User: The target is a bacterial YhdB-like protein: MDYLKHTEIASVILYDLRWSESDLMIYDDLIDYVVGKCTDEEILDITDGESREVLLFLQNELRDLIKKHVLPQYLPDKYKDKS

The starting nanobody is: EVQLVESGGRLVRTGGSLRLSCAASGFTSTIEIEGWFRQAPGKEREVVAAIRVIDDSTTHASFVKGRFTISRDNAKNTVYLQMNSLKPEDTAVYYCAAHVARPRSEKGKSLYWGQGTQVTVSS

Modelled complex:
């Protein structure tokens, strides 16, 4: 993961980052573990106030990028549709 | 602050169609992702579909693949969920949600919710 730049908009700092496909998959695996093993209360505590549903949105975004752009020969089976 | 208002939930027959709407107001320029969750009685909320505001790229849960379509009208700040080939298993309260960028000094809530709209699919 590389830092490219950041921009401040209305007191929010937005970062442009370069992520490899392995970076995306590592963060997906970590989110998947937390969503699967932690209670709602534990998630709020770990994330300093974010809900399970925020993690589900973030995971959905990571999985979309992985499924759309990772070449089929390198895509792990857990992301492939069963056929 | 962001305010979300859903509409369009009702009773429909199996195989029917329904379109849900979610109008966003307030500081909508901070919204990064909009989407739909659903919650059936006794179940946890689950992601149904999402759309990224910057490029309108979409995702759909596998359990609705080919049946539901999310879309957005940027001019109206409104997100839609077109629901086709409805099944009794689709019966749930459907919630519109918006994931926002938040300032570091404002800990907590980065996800805003509508009040939900009931969809009931009869056999």

Model: All structures and binding outcomes here are predictions, with no measurements behind them.

User: Numbering each chain sequentially, binder Thr59 in CDR2 hydrogen-bonds to target Asn60 and rests against Asp64. How would you describe the impact of Thr59→Asn on binding?

Model: Strongly positive, the predictions say. Asn59 keeps both contacts, while binder Arg52 gains a salt bridge to target Asp64, despite nearing the positive Lys68. The benefit may come from how the surrounding loop settles. This becomes the best design so far, the base and comparison for new mutants.

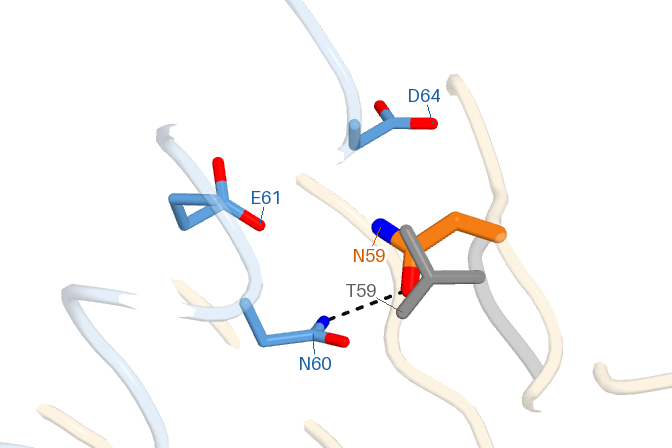
Thr59→Asn, with the old side chain gray, the new one orange, and target Asn60, Glu61 and Asp64 blue. In every panel, a dashed line is a polar contact in that particular model; the text goes by what most predictions agree on, which may be fewer bonds.

User: In CDR1, Glu32 grazes target Leu14, and in CDR2, Thr58 has a backbone hydrogen bond with target Lys68. Does the Glu32→Ile/Thr58→Lys mutant hold on more tightly?

Model: Seemingly not; its predicted grip loosens greatly. Ile32 finds no lasting contact and Lys58 keeps the backbone bond. A positive charge near target Lys68 may be unwelcome, but either mutation could be responsible.

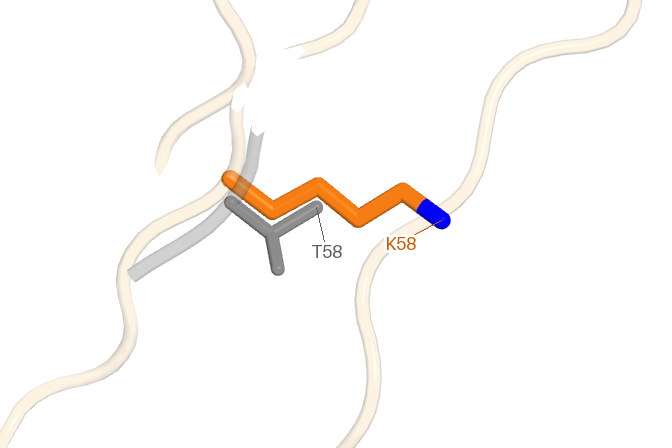
Thr58→Lys, with no target residue near enough to draw.

User: Is Asn59→Lys, at the position touching target Asn60 and Asp64, likely to make the binder stickier?

Model: No, it is predicted to be far less sticky, with no reliable placement on the target. Lysine might seem suited to the acidic Asp64, but this site perhaps needs a short, neutral amide.

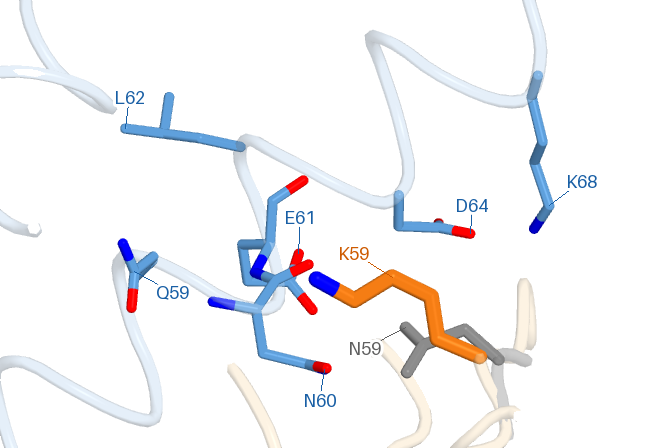
Asn59→Lys laid onto the earlier pose, with target Gln59, Asn60, Glu61, Leu62, Asp64 and Lys68.

User: Ser29 in CDR1 has no stable contact. Does Ser29→Phe do anything to binding at all?

Model: Not really, it's predicted to be neutral. The ring lies against target Val12, apparently adding little, and is not carried forward.

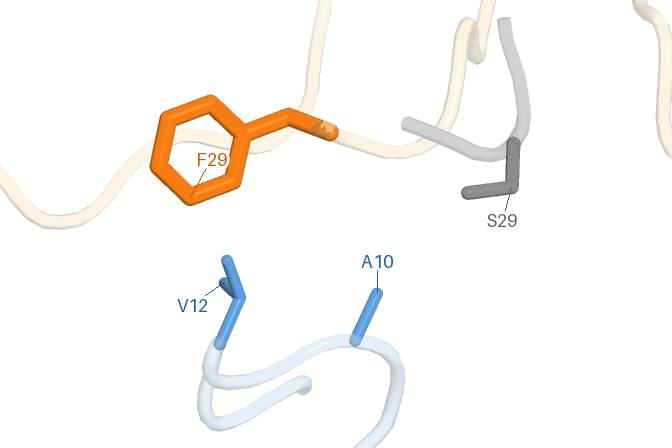
Ser29→Phe, with the old binder laid onto the new pose beside target Ala10 and Val12.

User: Ile33 in CDR1 sits against target Phe57 and Glu61, and binder Asn59 contacts target Asn60 and Asp64. Does Ile33→Met/Asn59→Thr enhance binding?

Model: No, it sharply reduces predicted binding. Met33 keeps only Glu61. Thr59 retains both partners, but binder Arg52 loses its bridge to Asp64. Undoing the earlier gain could explain the drop, so methionine's share is unclear.

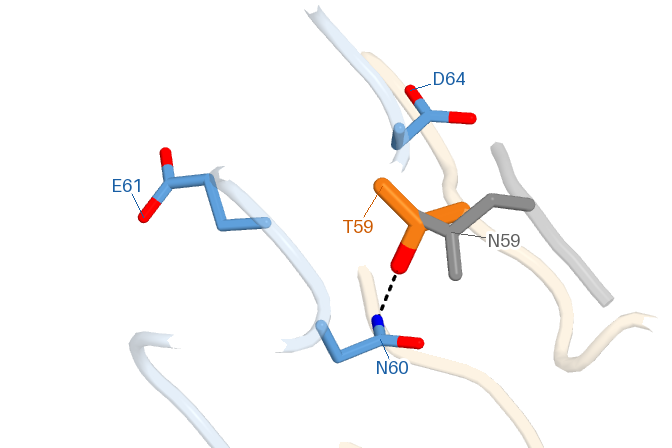
Asn59→Thr beside target Asn60, Glu61 and Asp64.

User: Glu34 in CDR1 just brushes target Phe57. Hypothetically, would Glu34→Arg make binding worse or better?

Model: Neither, as modelled. Arg34 also just brushes Phe57, so its charge probably lies too far from the target to matter. Glu34 stays.

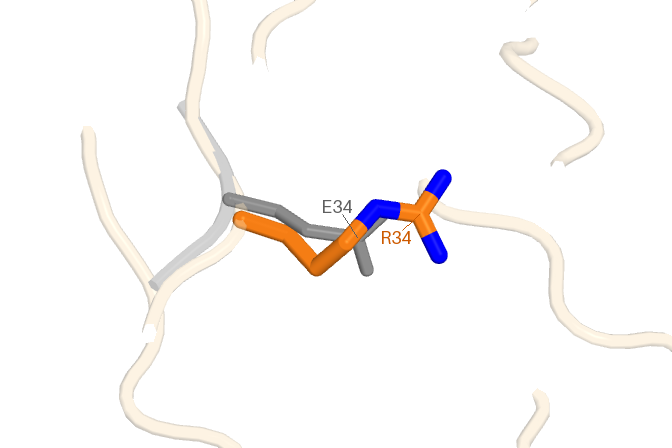
Glu34→Arg, with no target residue close enough to show.

User: Ala50 in CDR2 lightly touches target Phe57, Asn60 and Glu61. What is the impact of Ala50→Met?

Model: Very negative, by prediction, and no convincing complex forms. Alanine probably fits a space against the target helix that is too tight for methionine.

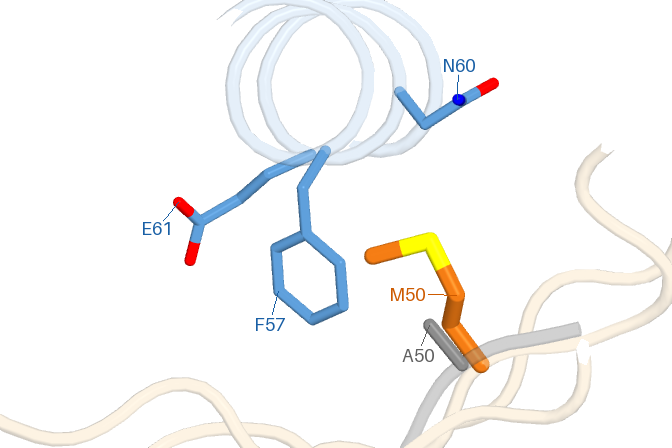
Ala50→Met beside target Phe57, Asn60 and Glu61.

User: In CDR3, Arg104 hydrogen-bonds to the backbone of target Thr47, and Ser110 to target Glu50. Does Arg104→Lys/Ser110→Val grip more tightly?

Model: Seemingly not; the modelled grip is much looser. Lys104 has no persistent partner, and Val110 leans on target Val54 instead. Losing both hydrogen bonds plausibly outweighs that hydrophobic contact.

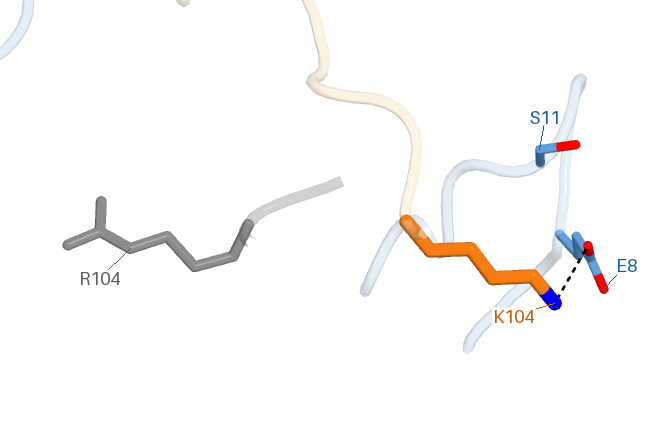
Arg104→Lys, with the old binder laid onto the new pose beside target Glu8 and Ser11.

User: Arg52 in CDR2 forms salt bridges with target Glu61 and Asp64, touches Leu65 and lies near Lys68. His99 in CDR3 rests on target Phe57. Is Arg52→His/His99→Val likely to be stickier?

Model: No, it is expected to be much less sticky, and its position is uncertain. Histidine, shorter and mostly uncharged, probably cannot replace arginine's salt bridges, though Val99 may also contribute.

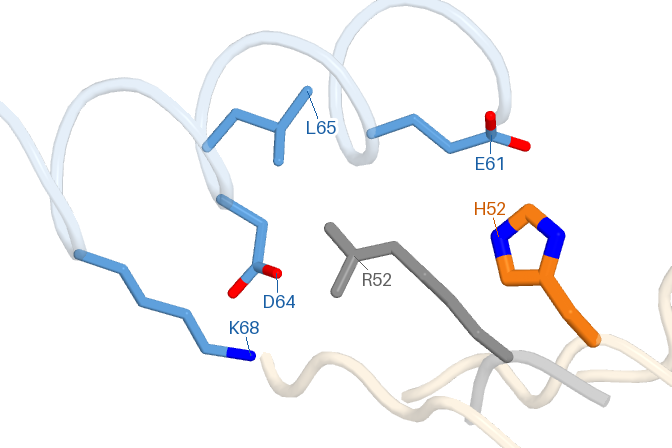
Arg52→His beside target Glu61, Asp64, Leu65 and Lys68.

User: Binder Thr58 has its backbone bond with target Lys68, and Ala97 in CDR3 meets target Phe57. Does Thr58→Val/Ala97→Leu do anything to binding?

Model: Yes, it greatly weakens predicted binding, leaving no trustworthy pose. Leucine may crowd Phe57, but its effect cannot be separated from the loss of threonine's hydroxyl.

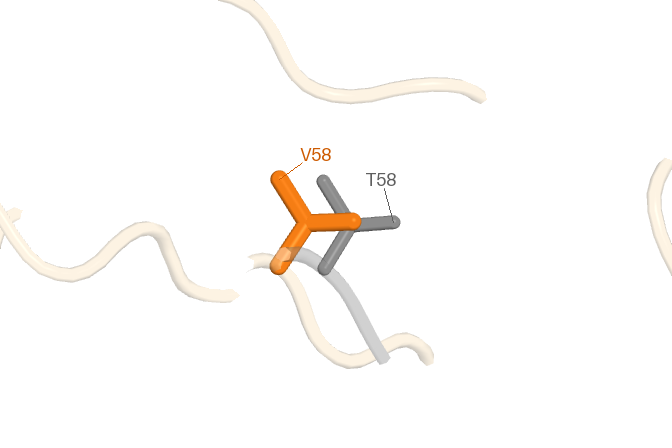
Thr58→Val, with no target residue within drawing range.

User: Binder Asn59 contacts target Asn60 and Asp64, while Ala101 in CDR3 skims target Val12 and Leu14. Does Asn59→Thr/Ala101→Leu enhance binding?

Model: No, computed binding falls steeply. Leu101 packs against both hydrophobic residues and Thr59 keeps its partners, but the bridge from binder Arg52 to Asp64 disappears again. Any benefit from leucine seems too small to offset the reversion.

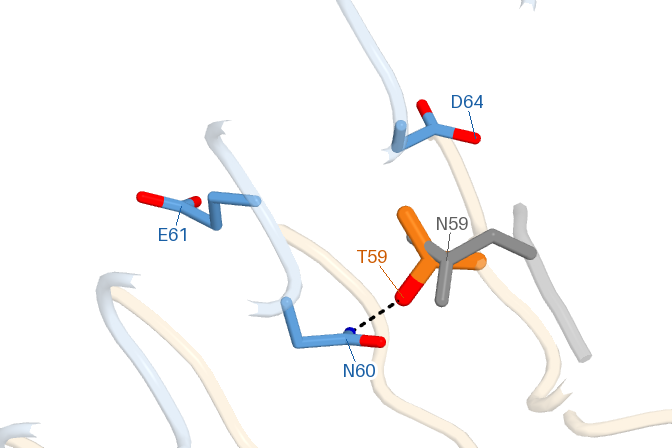
Asn59→Thr with target Asn60, Glu61 and Asp64.

User: Binder Asn59 and Ser110 hydrogen-bond to target Asn60 and Glu50, respectively. Would Asn59→His/Ser110→His be worse or better?

Model: Far worse, in the predictions, with no dependable pose. Rigid rings may fit poorly where small polar groups make those bonds, although neither mutation is isolated.

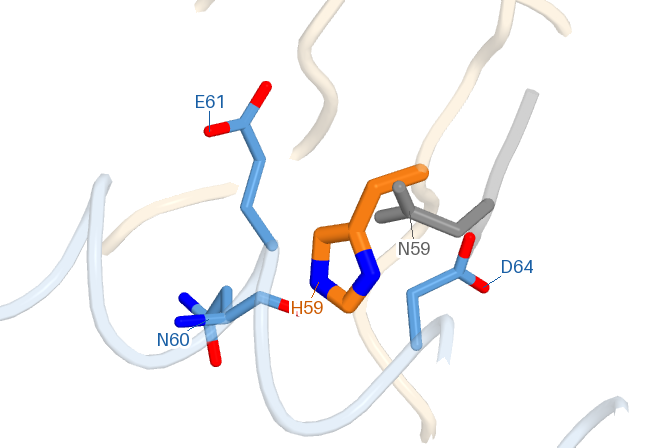
Asn59→His beside target Asn60, Glu61 and Asp64.

User: Binder Ser29 lacks a steady partner, whereas Ser110 bonds to target Glu50. How would you describe the impact of Ser29→Lys/Ser110→Trp?

Model: Strongly negative, as computed. Lys29 stays unengaged, and Trp110 presses against Glu50 without the hydrogen bond. That carboxylate probably prefers a small hydroxyl to a bulky ring, though a cost from lysine remains possible.

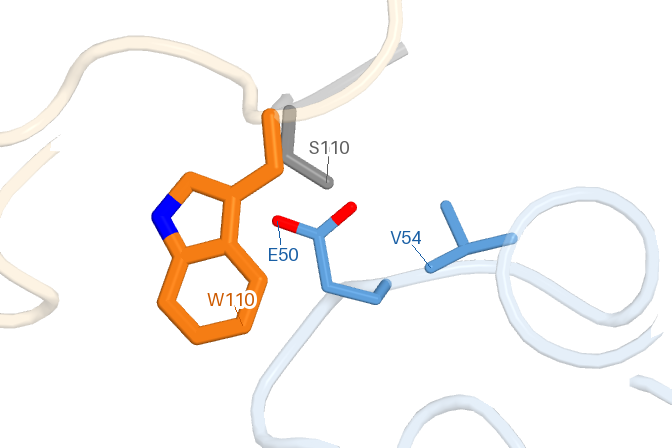
Ser110→Trp beside target Glu50 and Val54.

User: Asp55 in CDR2 has no regular contact, and Gly108 in CDR3 grazes target Gly49 and Glu50. Does Asp55→Ser/Gly108→Ile hold on more tightly?

Model: Seemingly yes; predicted binding improves, making this the best design so far, with both mutations carried forward. Neither new residue steadily touches the target, but the pose shifts. Binder Thr30 gains a hydrogen bond to the backbone of target Ala10 and packing on Val12, while framework Phe37 meets target Leu56. Binder Ile33 leaves target Glu61, and binder Arg52 moves away from both target Asp64 and the like-charged Lys68. The gain appears indirect, perhaps from a stiffer CDR3 or less negative charge facing an acidic target, and neither mutation can be credited alone.

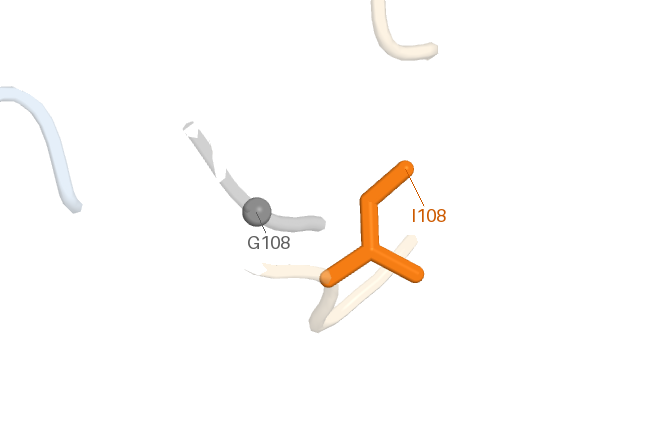
Gly108→Ile, with no target residue near enough to draw.

User: Binder Thr58 now only brushes target Asp64 and Lys68. Is Thr58→His likely to make it stickier?

Model: No, it is predicted to be less sticky. His58 finds no stable partner, and neighboring Asn59 loses target Asn60, Glu61 and Asp64. Disturbing that neighbor seems to outweigh a new salt bridge from binder Arg104 to target Glu50.

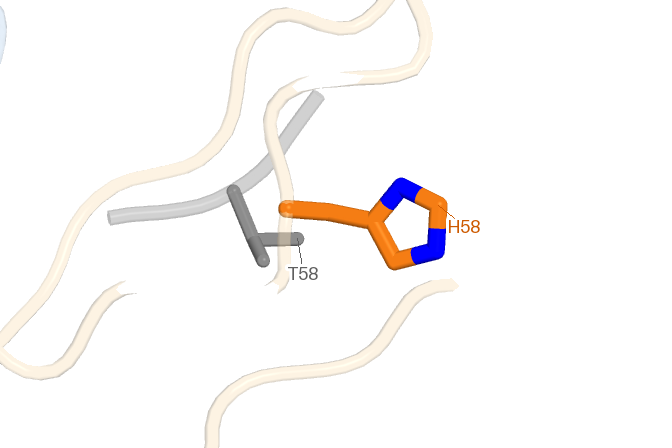
Thr58→His, with no target residue close enough to show.

User: Binder Asn59 bonds to target Asn60 and touches Glu61 and Asp64. Binder His99 now bonds to target Glu50 and touches Val54. Does Asn59→Gln/His99→Gln affect binding at all?

Model: Yes, it weakens modelled binding. Gln59 keeps Asn60 but swaps the acidic residues for packing and a backbone bond at target Phe57. Gln99 keeps only Val54. Binder Glu32 and Arg52 gain packing, but framework Phe37 and Val47 lose target Leu56, and Phe37 also loses Phe57. The longer amide at 59 may displace the framework, and the missing Glu50 bond may add to the cost.

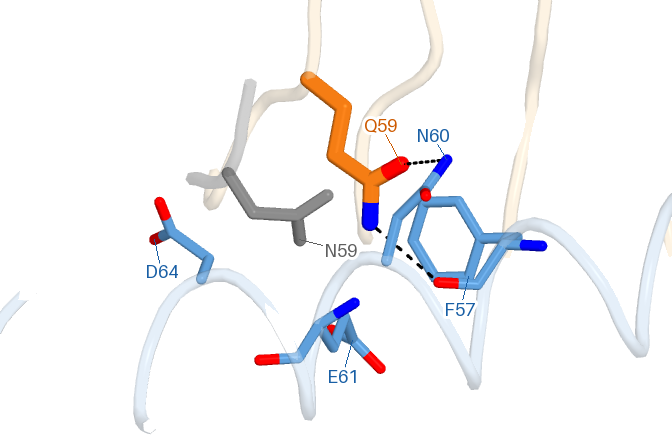
Asn59→Gln beside target Phe57, Asn60, Glu61 and Asp64.

User: Gly35 in CDR1 scarcely reaches target Phe57, and binder Asn59 bonds to target Asn60. Does Gly35→Arg/Asn59→Leu enhance binding?

Model: No, expected binding drops greatly, and no clear pose emerges. Leucine's side chain cannot make the hydrogen bond, and arginine may not fit glycine's space. Either could explain it.

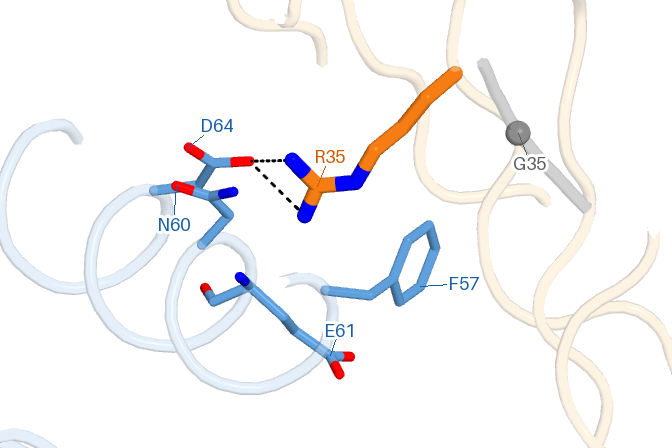
Gly35→Arg beside target Phe57, Asn60, Glu61 and Asp64.

User: Ile54 in CDR2 nestles against target Ile9, Val12 and Leu14. Would Ile54→Glu make binding worse or better?

Model: Much worse, by prediction. Glu54 only skims target Ile9, Ala10 and Leu14. The hydrophobic strand residues likely offer a carboxylate nothing in return for shedding its water.

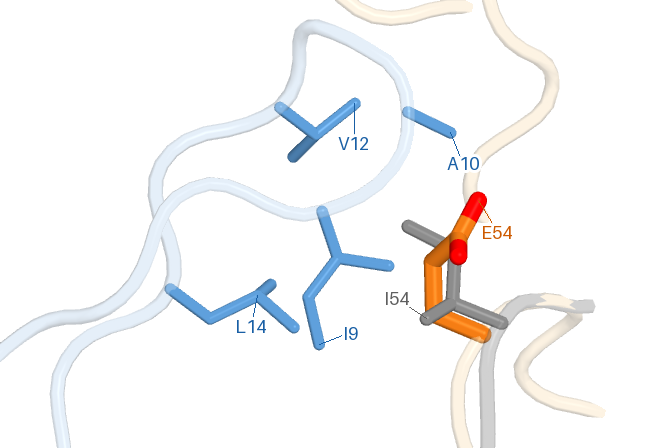
Ile54→Glu beside target Ile9, Ala10, Val12 and Leu14.

User: Binder Asn59 and Ser110 still bond to target Asn60 and Glu50. What is the impact of Asn59→Gln/Ser110→Gln?

Model: Very negative, the predictions suggest. Gln110 keeps the Glu50 bond, but Gln59 abandons its partners for target Phe57. Binder Arg52 and Leu111 gain packing, while framework Phe37 and Val47 lose the same contacts as in the other Gln59 mutant. That repetition points toward Gln59, without clearing Gln110.

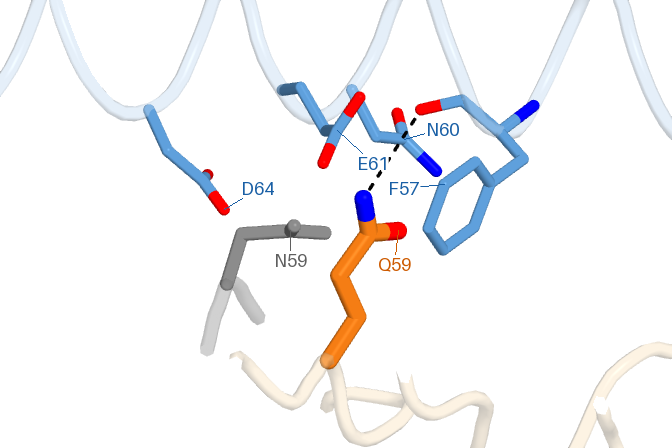
Asn59→Gln with target Phe57, Asn60, Glu61 and Asp64.

User: Which design is best overall, and what does this target want from a binder?

Model: Thr59→Asn/Asp55→Ser/Gly108→Ile is predicted to bind far better than the start, with moderate confidence in its interface. Its sequence is: EVQLVESGGRLVRTGGSLRLSCAASGFTSTIEIEGWFRQAPGKEREVVAAIRVISDSTNHASFVKGRFTISRDNAKNTVYLQMNSLKPEDTAVYYCAAHVARPRSEKIKSLYWGQGTQVTVSS

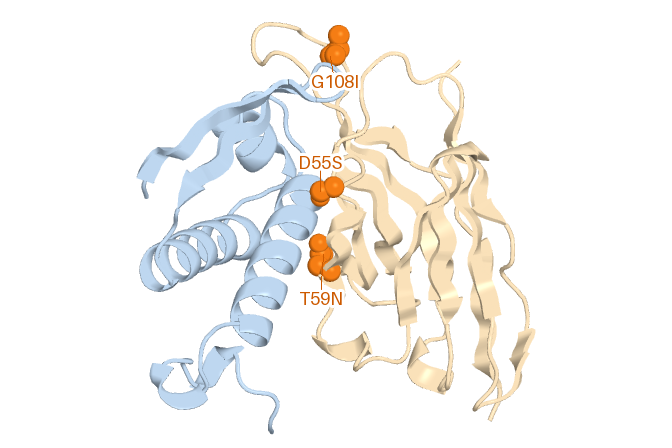
The final complex, with the target pale blue, the binder pale orange, and Ser55, Asn59 and Ile108 as orange spheres.

The predictions favor hydrophobic cover on two patches. Binder Ile33, Phe37, Val47, Ala50 and Ala97 surround target Phe57 on the helix, while binder Ile54 covers target Ile9, Val12 and Leu14, with binder Thr30 alongside.

Around these patches, they favor polar side chains of suitable length: asparagine at 59 for target Asn60, arginine at 52 for target Glu61, and His99, Arg102 and Ser110 for target Glu50. Binder Arg45 pairs with target Glu53, and binder Arg104 bonds to the backbone of target Thr47. Binder Ser55 and Ile108 are favored as a pair, apparently through the pose they allow.

They disfavor a negative charge at binder position 54, bulk at 50, histidine at 58, and threonine or lysine at 59. Enlarging 35, 97 or 110, or replacing Arg52, also looks risky, though that evidence comes only from double mutants. Extra packing on target Val12 from position 29 or 101 shows no clear predicted benefit.